A tryptophan on an exposed strand marked the binding site on the target, a DUF3421 domain-containing protein from Echinostomatoidea.

Target sequence: MVCEPIFNEVALSWIPVDAKSTVPTNAVEAKPGLYIIRARHEYDIIPGKWSGTTPHAFVSYGCGEIKVTKFDVLCNTSVFQNRPPYKWVPASHGLVPHLAVRGGRCISEEPLFIARAQIENVWCTGKVHPSHGVAYFPLNGVERNSHQYEVLCLRGGRHHI

Starting minibinder, 63 residues: MLKDLSKEDRKELFRKITKKLREKKFEVGEILSITVNGKTYKFKVIKVEKEGEQRVIYTLEEN

This is the structural model for those sequences.
């Protein structure tokens, strides 16, 4: 087999894009056509969603769905491309599983984690807000919430499974 | 800077960024230099998040 590279520890990367960018081919898909982004808004760094086909993405904040035109896209930069370095783990009520990927933070420095959930039969990505006991999602102009969600987590500290 | 690139050149830029990130281990402050259509674009690693000694997550910023 091929020699393993020295830096096979890399898993994911946040790569900056703007309103006119195309989706990187290695962007993580939470569901087909649903990408994971994060953006600054009101001193927070907030994980959210992007369809990849419009010049803006969305994050949720303060009861609203916020359009953003500059954001980072989460990309799979692992050398082991036949299995992703991450998995989605069910969680609820603000709980965050072991090895959850940080997607952002509040102004208070509380970490925000990356969630996906189906809201009104639409898959969304958003933020777990642990102290609030929910995950929040941008959808149809508003900040939605759910007590049940899945969290993006790194696959067990080494390449198990 | 990125706003001056065509859609095709942006695809190539992101492909090359990914290739560089897979080639070696980066530390905070390091610069990735990527050439597309004779122009060089620079990205700085501004954060490296480690999960033990085995896994890292990079954050890049356009330089």
């Amino acid at each position: 087999m091929v020699c393993e590279p020295i830096f096979n520890e890399v898993a994911l990367s946040w790569i900056p894009v703007d309103a006119k960018s195309t989706v990187p081919t290695n962007a993580v898909e939470a569901k087909p056509g649903l990408y994971i982004i994060r953006a600054r808004h009101e001193y927070d760094i907030i994980p959210g969603k992007w369809s990849g086909t419009t010049p803006h993405a969305f994050v949720s904040y303060g009861c609203g769905e916020i359009k953003v035109t500059k954001f980072d896209v989460l990309c799979n930069t692992s050398v082991f491309q036949n299995r992703p370095p991450y998995k989605w783990v069910p969680a609820s009520h603000g709980l965050v599983p072991h090895l959850a990927v940080r997607g952002g933070r509040c102004i208070s420095e509380e970490p925000l984690f990356i969630a996906r959930a189906q809201i009104e039969n639409v898959w969304c990505t958003g933020k777990v807000h642990p102290s609030h006991g929910v995950a929040y999602f941008p959808l149809n102009g508003v900040e939605r919430n759910s007590h049940q969600y899945e969290v993006l987590c790194l696959r067990g500290g080494r390449h198990h499974i | 800077m990125l706003k001056d690139l065509s859609k095709e050149d942006r695809k190539e830029l992101f492909r090359k960024i990914t290739k560089k990130l897979r080639e070696k281990k980066f530390e905070v402050g390091e610069i990735l230099s990527i050439t597309v259509n004779g122009k060089t674009y620079k990205f700085k690693v501004i954060k490296v998040e480690k999960e033990g000694e085995q896994r890292v997550i990079y954050t890049l910023e356009e330089n």

All structures and binding changes were computed, not measured. The binder's third strand initially paired with the target backbone from Glu9 to that tryptophan, Trp14, while its helix lay against target Ile15, Pro24 and the loop around Thr77. Each trial mutated the current lead, at first the starting design.

Trial 1 put tyrosine in place of Lys25, alanine in place of Thr59 and aspartate in place of Glu62. Predicted binding decreased sharply. Thr59 had rested on target Trp14 and hydrogen-bonded to target Arg38, while the other two were peripheral. No reliable complex emerged, possibly because alanine lacks threonine's hydroxyl, although that mutation was not isolated.

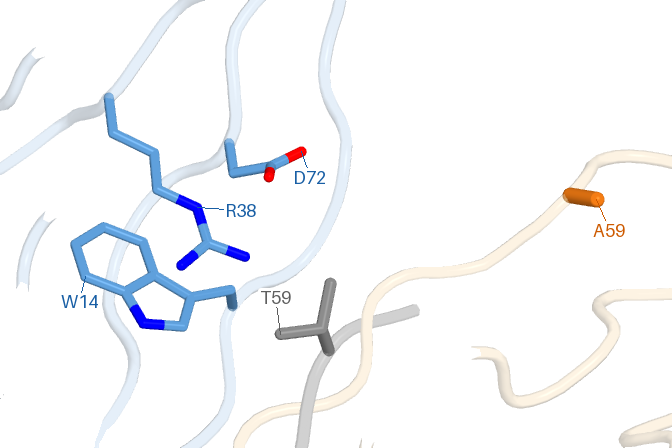
Alanine (orange) in place of Thr59 (gray), overlaid on the earlier pose, with target Trp14, Arg38 and Asp72 (blue). These views use one predicted model apiece and draw its polar contacts as dashes; a bond that most other predictions lack is treated as absent in the text.

In trial 2, with histidine in place of Tyr58, modelled affinity appeared lower than the current lead's. Tyrosine had lain against target Val10 and Ser13, its backbone paired with Leu12 and Trp14. Histidine instead engaged target Trp14 and Arg38 in a shifted pose, and binder Ile57 left target Leu12 and Val101, suggesting disturbed strand pairing.

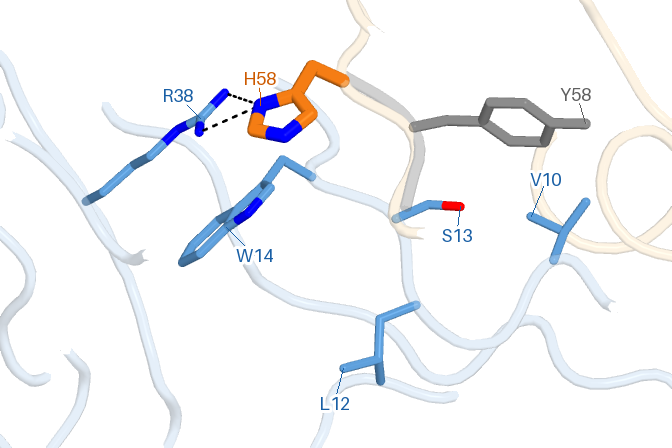
Histidine in place of Tyr58, with target Val10, Leu12, Ser13, Trp14 and Arg38.

In trial 3, lysine in place of Arg22, arginine in place of Glu23 and aspartate in place of Glu61 made predicted binding far worse. Only Arg22 had been substantially engaged, hydrogen-bonding to target Gln81 and to the backbone of target Asn76 and Ser78. The variant could not be placed confidently, perhaps because lysine's amine cannot reproduce arginine's spread of donors.

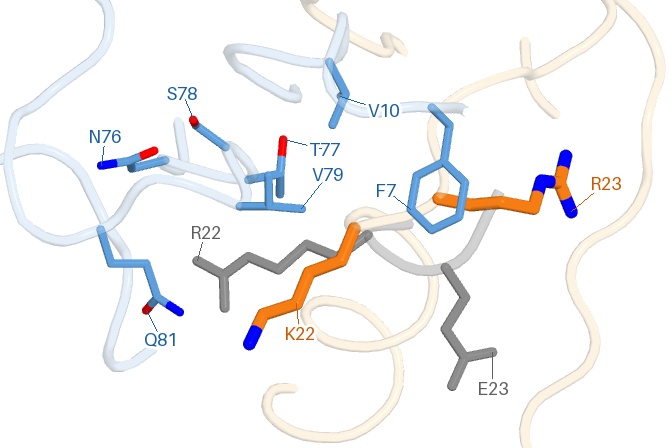
Lysine in place of Arg22 and arginine in place of Glu23, overlaid on the earlier pose near target Asn76 to Val79.

For trial 4, proline in place of Arg55, the computed change in binding was an increase. Arginine had hydrogen-bonded to the backbone of target Pro85; proline nestled against target Glu9, Val10 and Ala11, and may have stiffened the entry to the pairing strand. Binder Gln54 gained target Leu99 and Leu154, although binder Arg10 lost its bonds to target Asp18 and Ser21. This variant became the current lead.

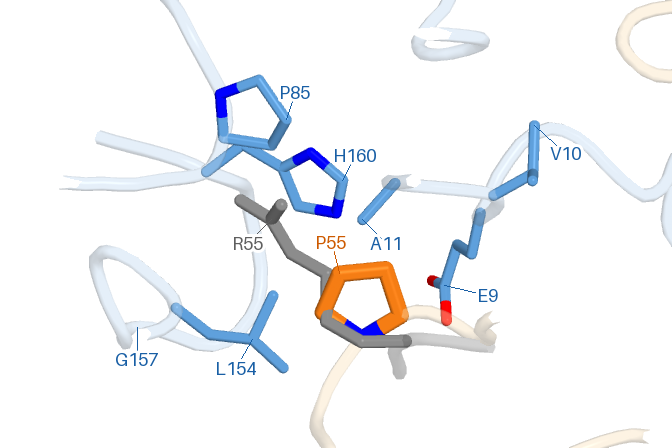
Proline in place of Arg55, with target Glu9, Val10, Ala11 and Pro85.

In trial 5, with arginine in place of Phe43, predicted affinity was far lower. The phenyl ring had covered target Pro16, a nonpolar surface probably ill suited to a charged group, and no dependable pose remained.

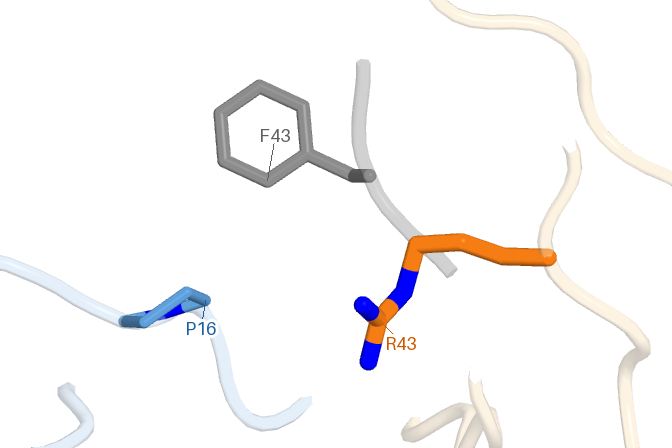
Arginine in place of Phe43, overlaid on the earlier pose beside target Pro16.

In trial 6, leucine in place of Phe14, lysine in place of Arg22 and asparagine in place of Lys24 made modelled binding much worse. Leucine kept target Pro24 but no longer reached Ile15 or Val17. Lysine still touched the target loop but lacked arginine's hydrogen bonds to its backbone, by then at Thr77 and Ser78. Either loss could have mattered, whereas Lys24 had only grazed the target.

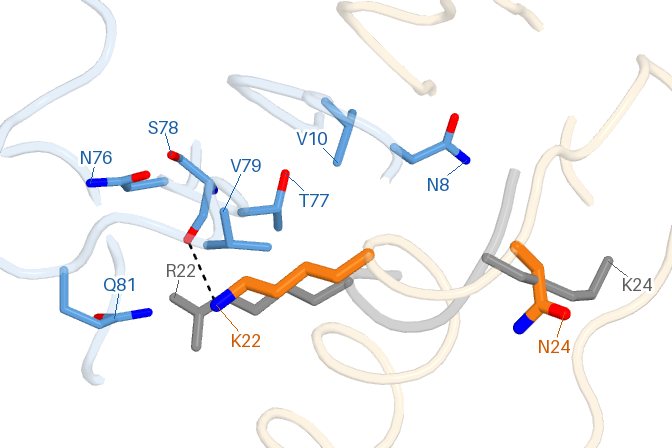
Lysine in place of Arg22 and asparagine in place of Lys24, with target Asn8 and Asn76 to Val79.

Trial 7, lysine in place of Leu21, brought a large decrease in predicted binding. Leucine had only brushed target Val10, Ser13 and Thr77, yet the variant had no reliable pose. A charge may have been costly in this sheltered part of the helix.

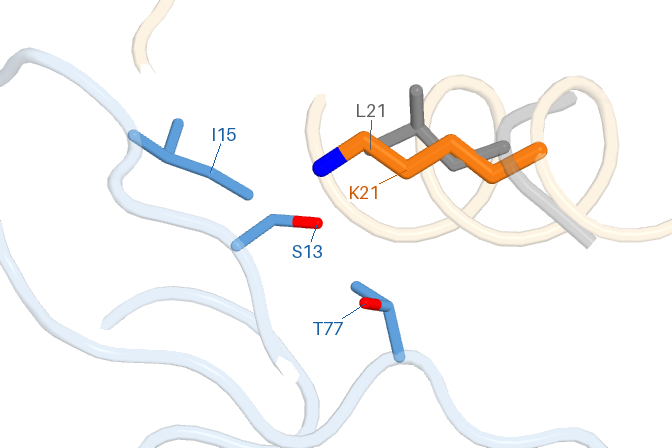
Lysine in place of Leu21, overlaid on the earlier pose with target Ser13, Ile15 and Thr77.

In trial 8, with serine in place of Leu21, computed affinity was also far lower, and the placement again uncertain. Since a small neutral residue failed too, charge alone was an insufficient explanation. Leucine's hydrophobic bulk plausibly supported the binder's helix.

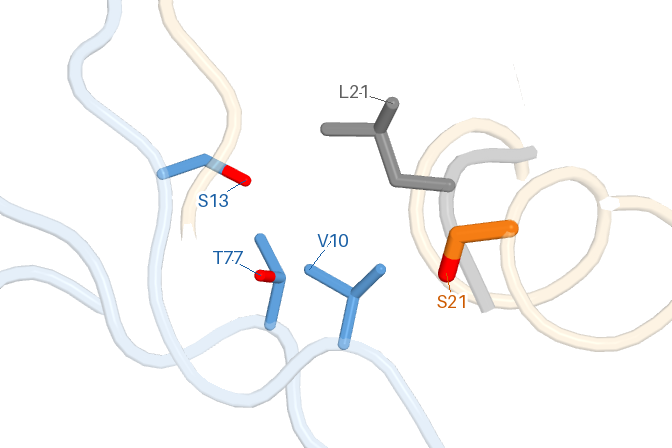
Serine in place of Leu21, with target Val10, Ser13 and Thr77.

In trial 9, asparagine in place of Lys24 and tyrosine in place of Pro55 made expected binding far worse. No convincing complex formed. Losing proline's fit against target Glu9 to Ala11 was a likely cause, but the asparagine, never tested alone, could not be excluded.

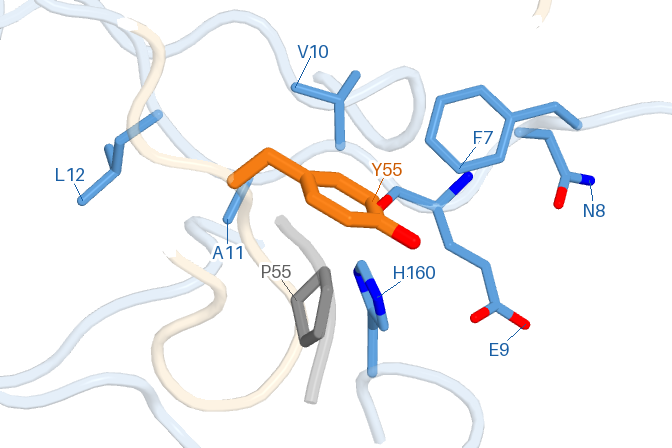
Tyrosine in place of Pro55, overlaid on the earlier pose with target Phe7 to Leu12.

For trial 10, glutamine in place of Glu61, the predicted change in binding was a large decrease. Both side chains merely skimmed target Pro16, and binder Gln54 lost touch with target Leu154. These contacts did not explain so large an effect.

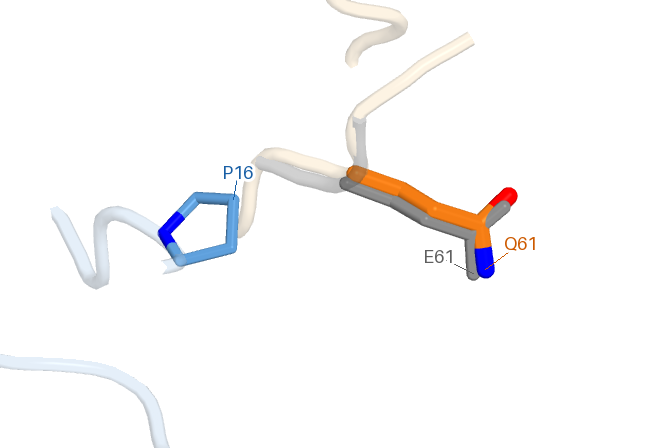
Glutamine in place of Glu61, with target Pro16.

Trial 11 put isoleucine in place of Leu2, arginine in place of Lys25 and aspartate in place of Glu53. Modelled affinity appeared higher. Aspartate met target Arg158, a complementary charge, where glutamate had lacked a steady partner, and binder Lys50 gained a salt bridge to target Glu9. The other two positions stayed marginal. No mutation could be credited alone, and all three were carried forward.

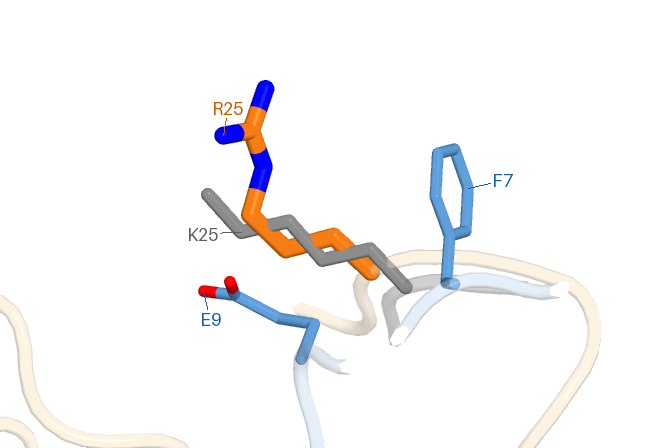
Arginine in place of Lys25, with target Phe7 and Glu9.

In trial 12, tyrosine in place of Phe14 and glutamine in place of Tyr41 made predicted binding better. Tyrosine preserved the aromatic contact with target Ile15, Val17 and Pro24 and extended it to Thr22, from which binder Lys7 withdrew. Binder position 41 had no steady target contact either way. The ring's added hydroxyl may have helped, but was not tested separately. Both mutations joined the current lead.

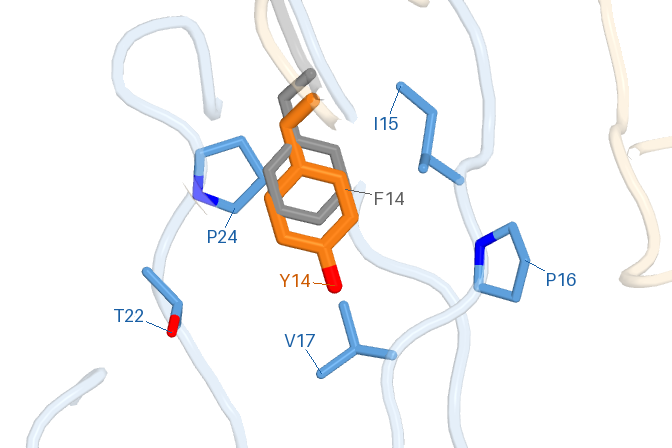
Tyrosine in place of Phe14, with target Ile15, Val17, Thr22 and Pro24.

Trial 13, leucine in place of both Arg10 and Arg22, produced a steep decrease in computed binding. In the current lead, Arg10 again formed a salt bridge with target Asp18 and also bonded to the backbone of target Lys20, while Arg22 held the target's Thr77 loop. Leucine side chains can make none of these polar bonds, which may explain why no trustworthy pose emerged.

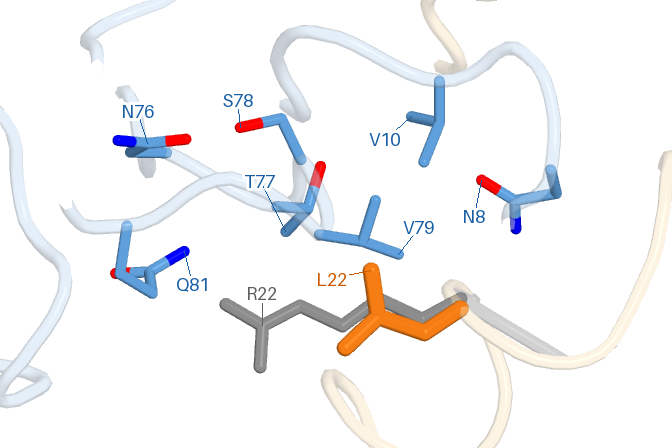
Leucine in place of Arg22, overlaid on the earlier pose with target Asn76 to Val79 and Gln81.

In trial 14, with glutamate in place of Lys7, alanine in place of Thr18 and aspartate in place of Arg22, predicted affinity was much lower. Alanine lost threonine's hydrogen bond to target Asn26, and the short aspartate retained only target Val79. Binder position 7 stayed peripheral, while binder Phe43 slipped off target Pro16. The helix had probably lost its polar anchoring.

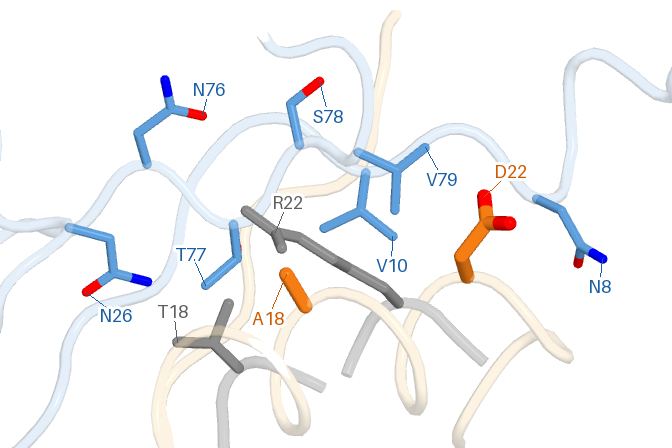
Aspartate in place of Arg22 and alanine in place of Thr18, with target Asn26 and Asn76 to Val79.

In trial 15, histidine in place of Arg22 made modelled binding worse. Histidine touched target Val10, Ser78 and Val79 and kept the bond to the Thr77 backbone, but lost the bond to Ser78 and the contact with Gln81. This isolated mutation suggested that arginine's reach and multiple donors mattered.

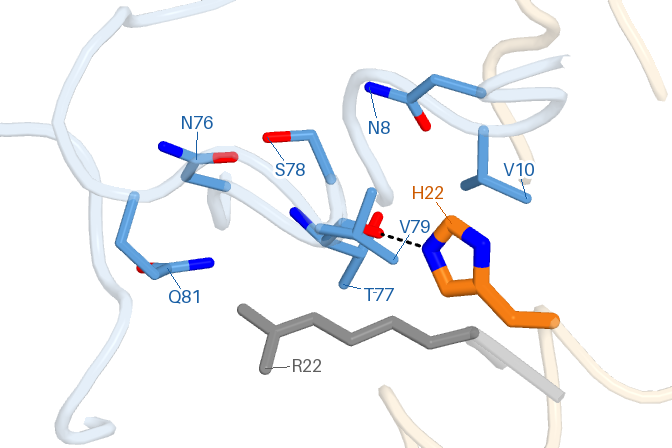
Histidine in place of Arg22, with target Val10, Thr77, Ser78, Val79 and Gln81.

For trial 16, valine in place of Leu60, predicted binding decreased greatly. Leucine's backbone had paired with target Trp14; in the shifted complex, valine only grazed target Val10, and binder Gln54 left target Leu99 and Leu154. Because valine offers the same backbone, its shorter, branched side chain presumably acted indirectly, by changing how the strand sat.

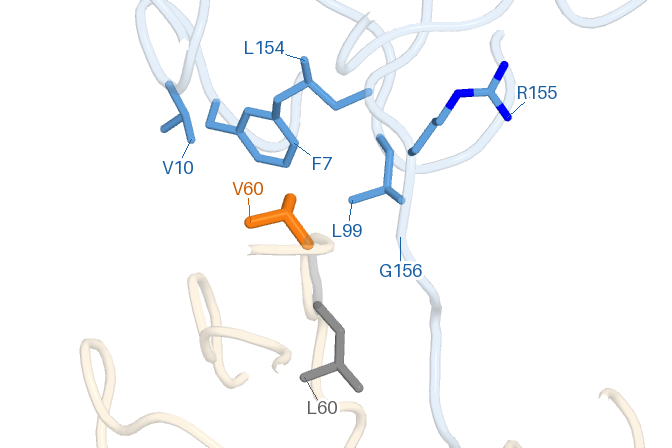
Valine in place of Leu60, with the earlier binder overlaid on the new pose near target Phe7, Val10, Leu99 and Leu154.

The best design came from trial 12 and was predicted to bind far better than the start. It carried Ile2, Tyr14, Arg25, Gln41, Asp53 and Pro55.

Final sequence: MIKDLSKEDRKELYRKITKKLREKRFEVGEILSITVNGKTQKFKVIKVEKEGDQPVIYTLEEN

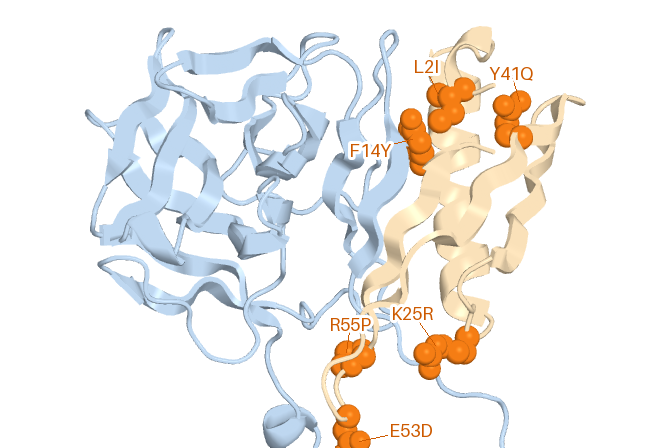
The final complex, with the target pale blue, the binder pale orange and side chains differing from the start as orange spheres.

Overall, the predictions favored a binder strand, Val56 to Leu60, paired with target Glu9 to Trp14 and entered through proline at 55. Along it, nonpolar Ile57 met target Leu12, Val101 and Leu154, Tyr58 covered target Val10, and Thr59 offered a hydroxyl to target Arg38. Elsewhere on the binder, they favored aromatic rings at 14 and 43 over target Ile15 to Val17, and arginine at 22 for the backbone of the target's Thr77 loop. Binder Arg10 and Thr18 supplied polar partners for target Asp18 and Asn26, though neither was varied alone. The predictions argued against replacing binder Arg22, placing polar residues at 21 or a charge at 43, and assuming that mild-looking mutations at 58, 60 or 61 would be harmless.